A binder for this site on the BLUF domain-containing protein faces a mixed chemical problem. Strands and a helical segment present aliphatic and aromatic side chains alongside hydroxyl and charged groups, and covering the former risks stripping water from the latter.

Target sequence: MLSVTYVSSAAETFGDADLAELLRQSRENNARSGLTGMLLFKNGRFMQVLEGEEEDVLERYRVIAADPRHTDVTQLLSESIEGRRFPQWSMGFPTPEDAELRRAPGYDAFFDSPQKRRSSWDEPSRAQLLLDWFRQRA

Starting sequence of the 70-residue minibinder: SVKEVEDLLLSLLGSFLGVTDAMKKVRRMIRESGEYREELEEILRGLERTREALKRAMKKVLEIMKRMDQ

Structure prediction before any mutation:
């Protein structure tokens, strides 16, 4: 099983309506492909961890790298893993003014607890350490 | 130690993101104004080289981390 972590810059035209659509599309596409992980958005930057079967992860990553909603896609990690670290695919971003985004399926309140790791991360992978770093410093 | 190598990776990542932000600002300045275009393009080329060097450094640190896992 493969885990890929990347960072990228959101297109300058990317706004709140784009967040909702990205969350919906990505949740549907990643669930269909058996992919788990987490996508974070903060201050015009993305960081994502994708987990799944190698061919599915690599195909999704290729599609993502061509997406016009971001630029400067840079892979940080590519690791063989024995098991998934995320129960599903989710997306986190700082609390939006649109309350419906917080209730959208696949939204993760990851940014609401910036000082603490989640209990499921008591022995974090390198990918999870990068996500925690991104939350605090990006 | 493992912690020292992890701290190095995070420091390099911070620098990489900072250079990326500087590049975005320079691109915006070029787009919004024609002033100092040649100088700004020279700055942008230098920043791109720096960004690539940071990527290479991060790759090497990741290779070190892989060896420590052996």
């Amino acid at each position: 099983m493969l885990s890929v972590t990347y960072v990228s810059s959101a297109a300058e035209t990317f706004g709140d309506a784009d967040l909702a659509e990205l969350l919906r599309q990505s949740r549907e596409n990643n669930a269909r492909s058996g992919l788990t992980g987490m996508l974070l958005f903060k201050n015009g930057r993305f960081m994502q961890v994708l987990e799944g079967e190698e061919e599915d992860v690599l195909e999704r990553y290729r599609v993502i790298a061509a997406d016009p909603r971001h630029t400067d896609v840079t892979q940080l990690l590519s690791e063989s893993i024995e098991g998934r670290r995320f129960p599903q695919w989710s997306m986190g971003f700082p609390t939006p003014e649109d309350a419906e985004l917080r209730r959208a399926p696949g939204y993760d309140a990851f940014f609401d607890s910036p000082q603490k790791r989640r209990s499921s991360w008591d022995e974090p992978s390198r990918a999870q350490l990068l996500l925690d770093w991104f939350r605090q410093r990006a | 130690s493992v912690k020292e190598v992890e701290d190095l990776l995070l420091s390099l990542l911070g620098s990489f993101l900072g250079v990326t932000d500087a590049m975005k600002k320079v691109r915006r300045m070029i787009r919004e104004s024609g002033e100092y275009r040649e100088e700004l393009e020279e700055i942008l080329r230098g920043l791109e080289r720096t960004r690539e060097a940071l990527k290479r450094a991060m790759k090497k640190v990741l290779e070190i981390m892989k060896r420590m896992d052996q």

All structures and outcomes here are a model's predictions, plausible but untested by experiment.

Initially, the binder's first helix lays Leu10, Leu13 and Leu17 against target Trp133, while its second reaches target Thr74, Leu77 and Arg126. Each round mutates the template, meaning the best binder so far.

## Round 1

Leu10Trp/Met65Asp lowers predicted affinity. In the template, Leu10 rests on target Trp133, and Met65 meets target Arg126 through packing and a backbone hydrogen bond. The mutant cannot be placed reliably, so the effects of added bulk and added charge remain unresolved.

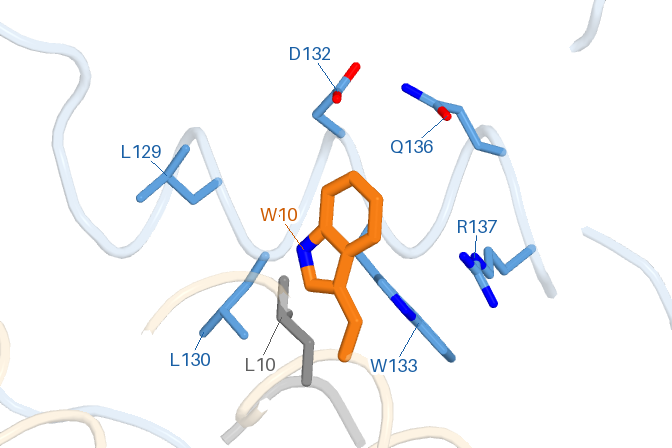
Leu10Trp, with the old side chain in gray, the new in orange, and target residues including Leu129, Leu130 and Trp133 in blue. Only one of the repeated predictions is pictured each time, with dashes for its possible hydrogen bonds; the text counts only contacts that most of the models share.

## Round 2

With Leu62Pro/Met65Phe, both in the second helix, predicted affinity rises. Pro62 gives up leucine's contact with target Leu77 and only grazes Leu76, but Phe65 now covers target Leu77 as well as Arg126. Binder Leu9 also gains target Leu130. This nonpolar packing may outweigh proline's usual cost in a helix. The mutant becomes the template.

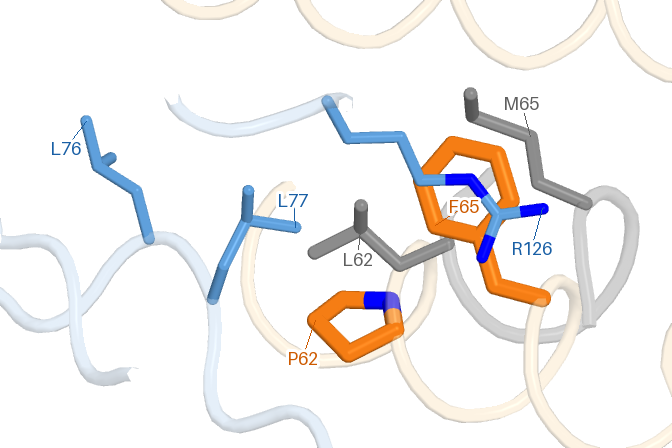
Leu62Pro/Met65Phe beside target Leu76, Leu77 and Arg126.

## Round 3

Glu6Tyr/Lys55Trp makes the modelled interaction much weaker. Glu6 in the first helix had lain against target Leu129, and Lys55 in the second against target Thr74. Rigid rings may fit poorly where these flexible chains sat, though no dependable structure is available to show it.

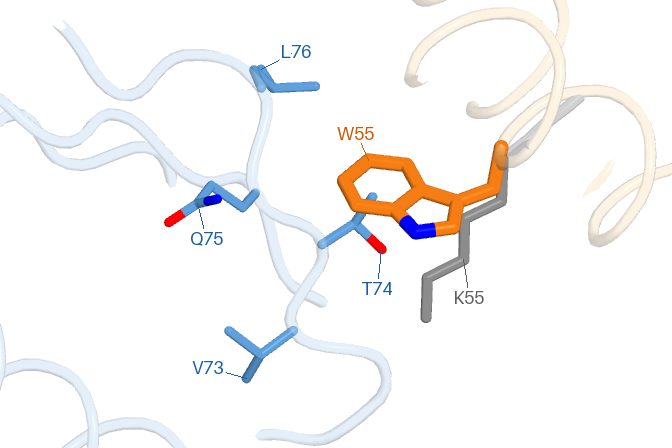
Lys55Trp overlaid on the template's pose, near target Thr74, Gln75 and Leu76.

## Round 4

Phe16Tyr/Pro62Asp/Phe65Met strengthens the modelled interaction. In the first helix, Tyr16 keeps a ring against target Thr74 and adds a hydrogen bond to it. Asp62 contacts target Leu77 and hydrogen-bonds to the backbone of Ser78, while the restored Met65 keeps target Arg126 but releases Leu77.

Elsewhere, binder Glu6 and Lys66 gain target Arg126 and Ser78, respectively, and binder Asp69 no longer sits near the like-charged target Glu79. The new hydrogen bonds plausibly suit the strand's exposed polar groups, although no single mutation can be credited. All three pass into the template.

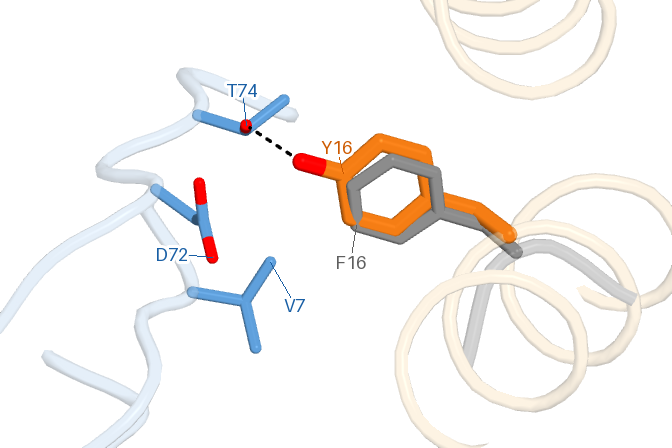
Phe16Tyr with target Val7, Asp72 and Thr74.

## Round 5

Gly14Met/Arg51Lys/Met58Leu reduces predicted affinity. Met14 in the first helix makes fuller contact with target Trp133 than glycine did. In the second, Lys51 preserves the salt bridge to target Asp72, and Leu58 stays on target Leu76. These contacts do not explain the decline, which may instead reflect binder Glu6 losing its packing on target Arg126 and binder Asp69 approaching target Glu79.

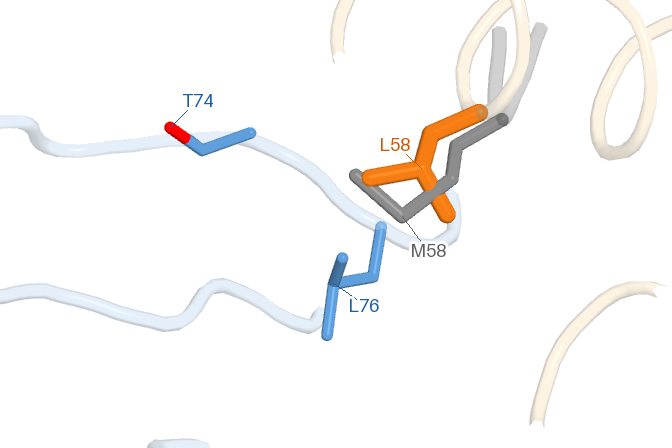
Met58Leu beside target Thr74 and Leu76.

## Round 6

After Glu6Gln/Thr20Tyr/Lys24Thr, all in the first helix, predicted affinity falls steeply. The template's Glu6 forms a salt bridge with target Arg126, its Lys24 hydrogen-bonds to target Ser9, and its Thr20 skims target Ser9 and Asp72. Removing a charge and shortening a donor could disrupt both polar links, but the mutant's placement is uncertain.

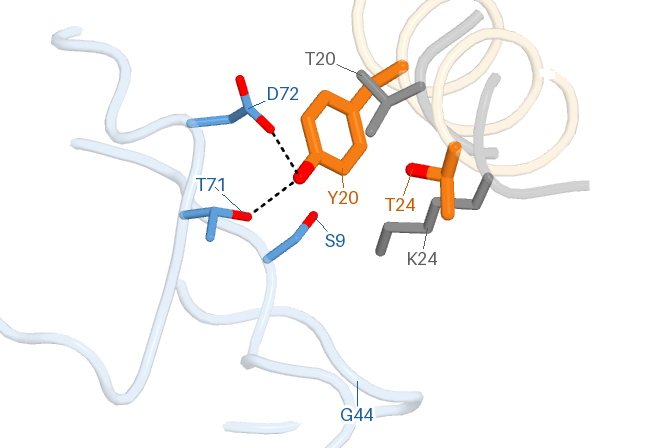
Thr20Tyr/Lys24Thr near target Ser9, Gly44 and Asp72.

## Round 7

Leu10Ala/Asp21Ala greatly weakens the modelled interaction. Ala10 still contacts target Trp133, with less nonpolar surface to offer. Further along the first helix, Ala21 cannot retain aspartate's salt bridge to target Arg45, and binder Asp69 again nears target Glu79. A new contact between binder Leu13 and target Val7 apparently fails to compensate.

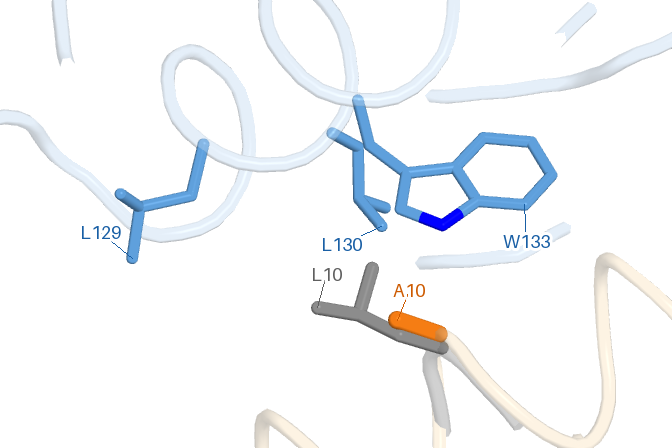
Leu10Ala with target Leu129, Leu130 and Trp133.

## Round 8

With Glu6Asn/Arg31Leu, predicted affinity falls. The short, neutral Asn6 only brushes target Arg126 and Leu129, while Leu31 has no lasting contact in place of arginine's pairing with target Glu12. Losing salt bridges at both ends of the first helix probably outweighs binder Leu9's new contact with target Leu77.

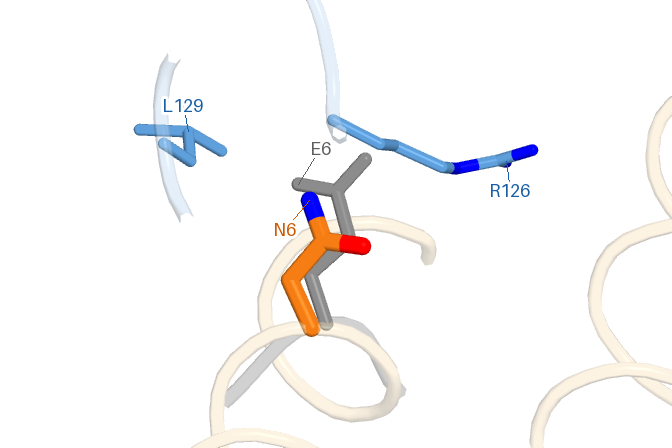
Glu6Asn beside target Arg126 and Leu129.

## Round 9

Leu9Phe/Tyr16His/Met65Phe brings a large drop in predicted affinity. Phe9 and Phe65 keep their predecessors' target partners, Leu130 and Arg126, while His16 stays on target Thr74 without the hydrogen bond. Despite some new packing along the first helix, binder Glu6 loses target Arg126 and binder Met58 loses target Leu76, suggesting that the larger rings shift the binder.

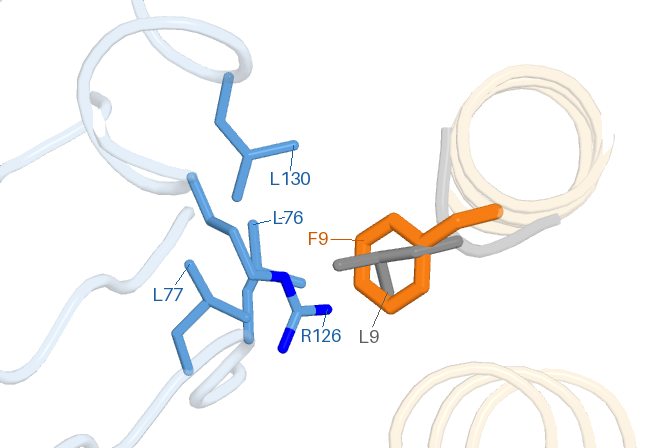
Leu9Phe among target Leu76, Leu77, Arg126 and Leu130.

## Round 10

Leu9Phe/Leu17Arg leaves the modelled interaction far weaker. The template's Leu9 touches target Leu130, and its Leu17 lies against target Arg45 and Trp133, with a backbone hydrogen bond to the former. Arginine would bring positive charge beside target Arg45, a plausible penalty, although the model settles on no trustworthy arrangement.

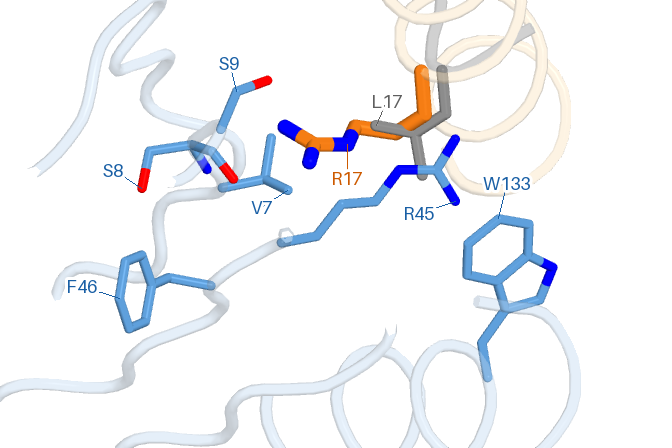
Leu17Arg overlaid on the template's pose, near target Val7, Arg45 and Trp133.

## Round 11

With Asp21Trp/Lys24Ser, predicted affinity falls sharply. Trp21 trades the salt bridge to target Arg45 for a glancing contact, and Ser24 appears too short to keep lysine's hydrogen bond to target Ser9. As with alanine in round 7, losing the acid at position 21 may contribute, though neither round isolates it.

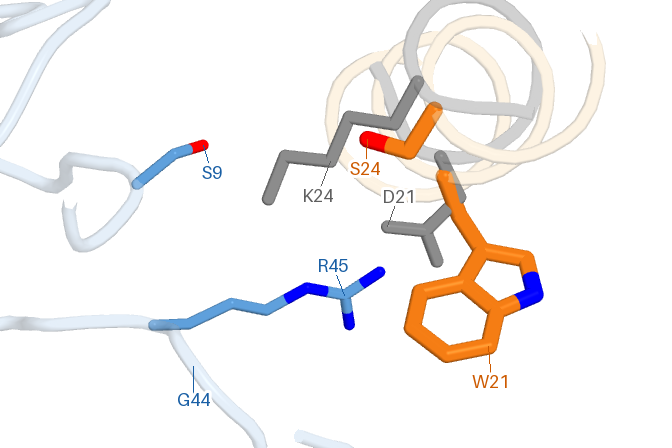
Asp21Trp/Lys24Ser with target Ser9, Gly44 and Arg45.

## Round 12

Tyr16His/Thr20Val/Lys55Arg leaves predicted affinity essentially unchanged. Here His16 retains both packing and hydrogen bonding with target Thr74. Val20, similar in size to threonine, remains at the margin of target Ser9 and Asp72, and Arg55 rests on target Thr74 as lysine did. The conserved contacts seem to explain the tie, and the template is retained.

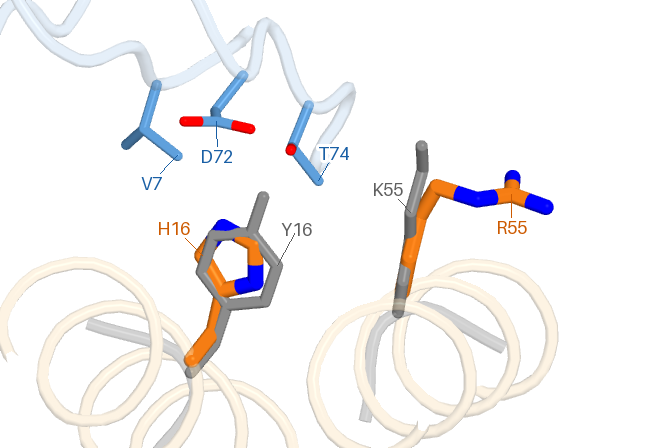
Tyr16His/Lys55Arg near target Val7, Asp72 and Thr74.

## Round 13

Under Leu9Phe/Tyr16Phe/Asp62Tyr, the modelled interaction gets weaker. Phe9 keeps target Leu130, and Tyr62 reproduces aspartate's contacts with target Leu77 and Ser78, but Phe16 lacks a hydroxyl to bond with target Thr74. As in round 9, binder Glu6 and Met58 lose target Arg126 and Leu76. Gains elsewhere, including a salt bridge from binder Arg27 to target Asp72, appear insufficient.

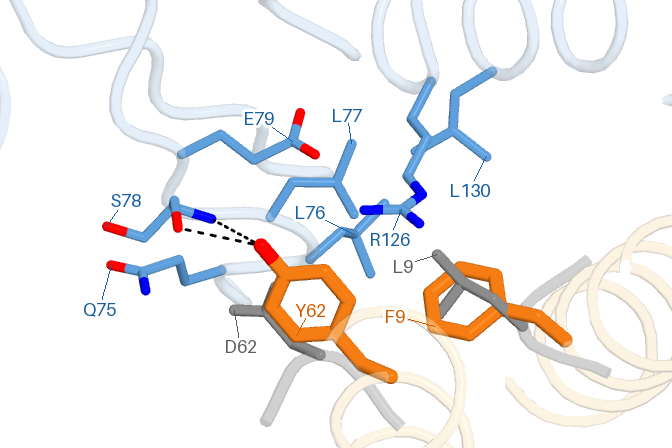
Leu9Phe/Asp62Tyr with target Leu77, Ser78, Arg126 and Leu130.

## Round 14

Tyr16Arg/Leu17Gln lowers predicted affinity severely. The ring on target Thr74 and the leucine against target Arg45 and Trp133 both become flexible polar chains. Lost hydrophobic packing is a reasonable inference, but the mutant's contacts cannot be assigned with confidence.

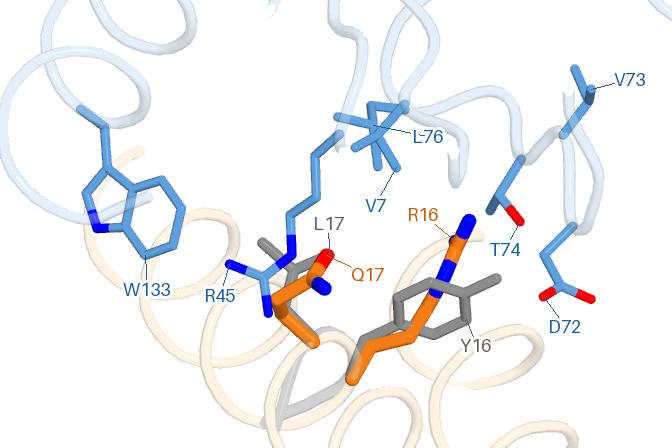
Tyr16Arg/Leu17Gln overlaid on the template's pose, near target Arg45, Thr74 and Trp133.

## Round 15

With Leu13His/Tyr16Arg, the modelled interaction becomes much weaker. Binder Leu13 normally spans target Leu76 and Trp133, linking strand and helix, while binder Tyr16 holds target Thr74. No reliable complex emerges, perhaps because polar replacements are costly to bury against this largely nonpolar patch.

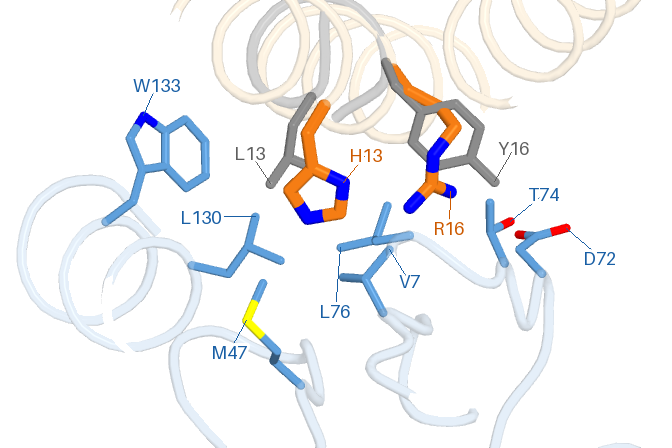
Leu13His/Tyr16Arg overlaid on the template's pose, near target Thr74, Leu76 and Trp133.

## Round 16

Leu10Phe/Leu17Ala produces a steep fall in predicted affinity. Phe10 extends from target Trp133 onto Leu129 and Leu130, but Ala17 loses target Trp133 and the backbone hydrogen bond, scarcely reaching target Arg45. Binder Asp69 also approaches target Glu79. Broader packing at position 10 seemingly cannot replace what Leu17 supplies.

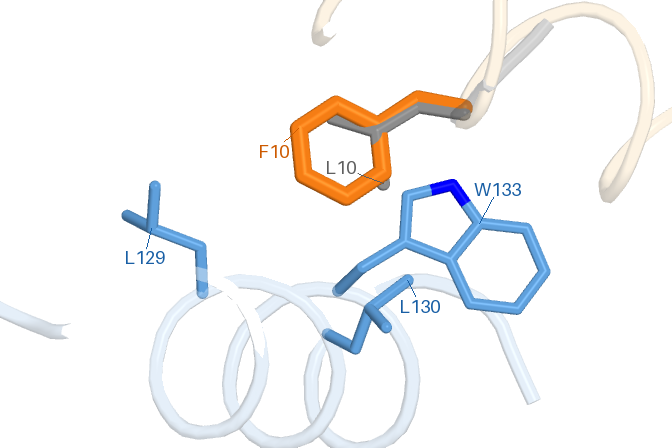
Leu10Phe beside target Leu129, Leu130 and Trp133.

## Round 17

Leu13Ala/Tyr16Leu weakens the modelled interaction. Ala13 retains target Trp133 but loses Leu76, and Leu16 contacts target Val7 and Thr74 without hydrogen bonding. The first helix gains contacts elsewhere, while the second loses its salt bridge to target Asp72 and packing on Leu77 and Ser78. The smaller side chains may let the binder tilt.

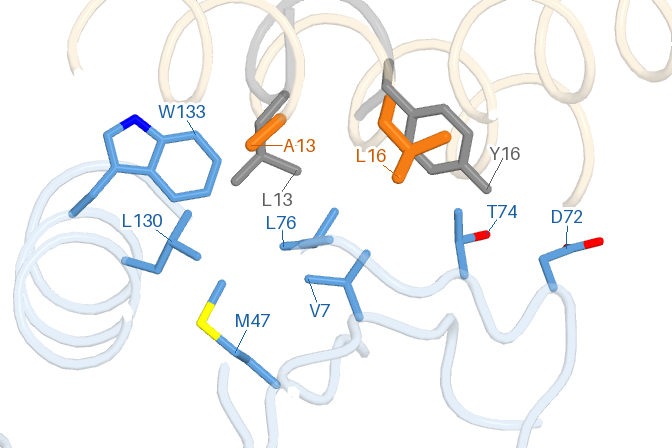
Leu13Ala/Tyr16Leu among target Val7, Thr74, Leu76 and Trp133.

## What the predictions favor

The best design is the round 4 template, with much higher predicted affinity than the start and a confidently modelled interface. Its net mutations are Phe16Tyr/Leu62Asp.

Final sequence: SVKEVEDLLLSLLGSYLGVTDAMKKVRRMIRESGEYREELEEILRGLERTREALKRAMKKVDEIMKRMDQ

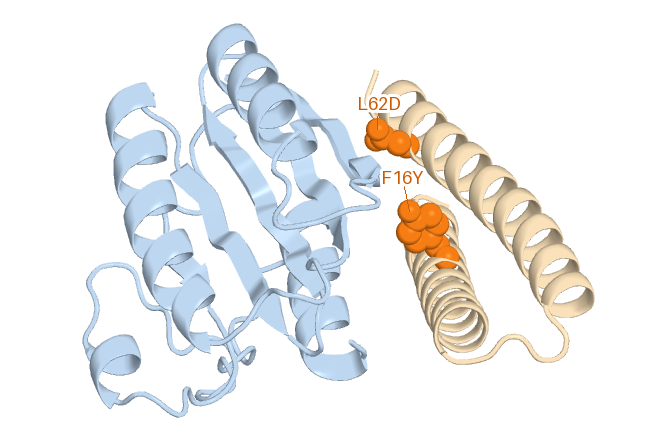
The final complex, with the target in pale blue, the binder in pale orange, and the Phe16Tyr/Leu62Asp side chains as orange spheres.

The predictions favor an aliphatic core of binder Leu9, Leu10, Leu13 and Leu17 over target Leu76, Leu130 and Trp133, supported by binder Met58 and Met65. Position 16 appears best served by a ring that hydrogen-bonds to target Thr74, as tyrosine does and histidine sometimes can. Position 62 suits a side chain that meets target Leu77 while bonding to the backbone of Ser78.

Around this core, they favor complementary polar groups: binder Glu6 and Asp69 for target Arg126, and binder Asp21, Lys24, Arg31 and Arg51 for target Arg45, Ser9, Glu12 and Asp72, respectively. Because mutations come in groups, these individual roles are inferred. On that basis, the predictions argue against shrinking the core leucines, making them polar, placing phenylalanine at position 9, removing the surrounding salt bridges, or bringing an acid close to target Glu79.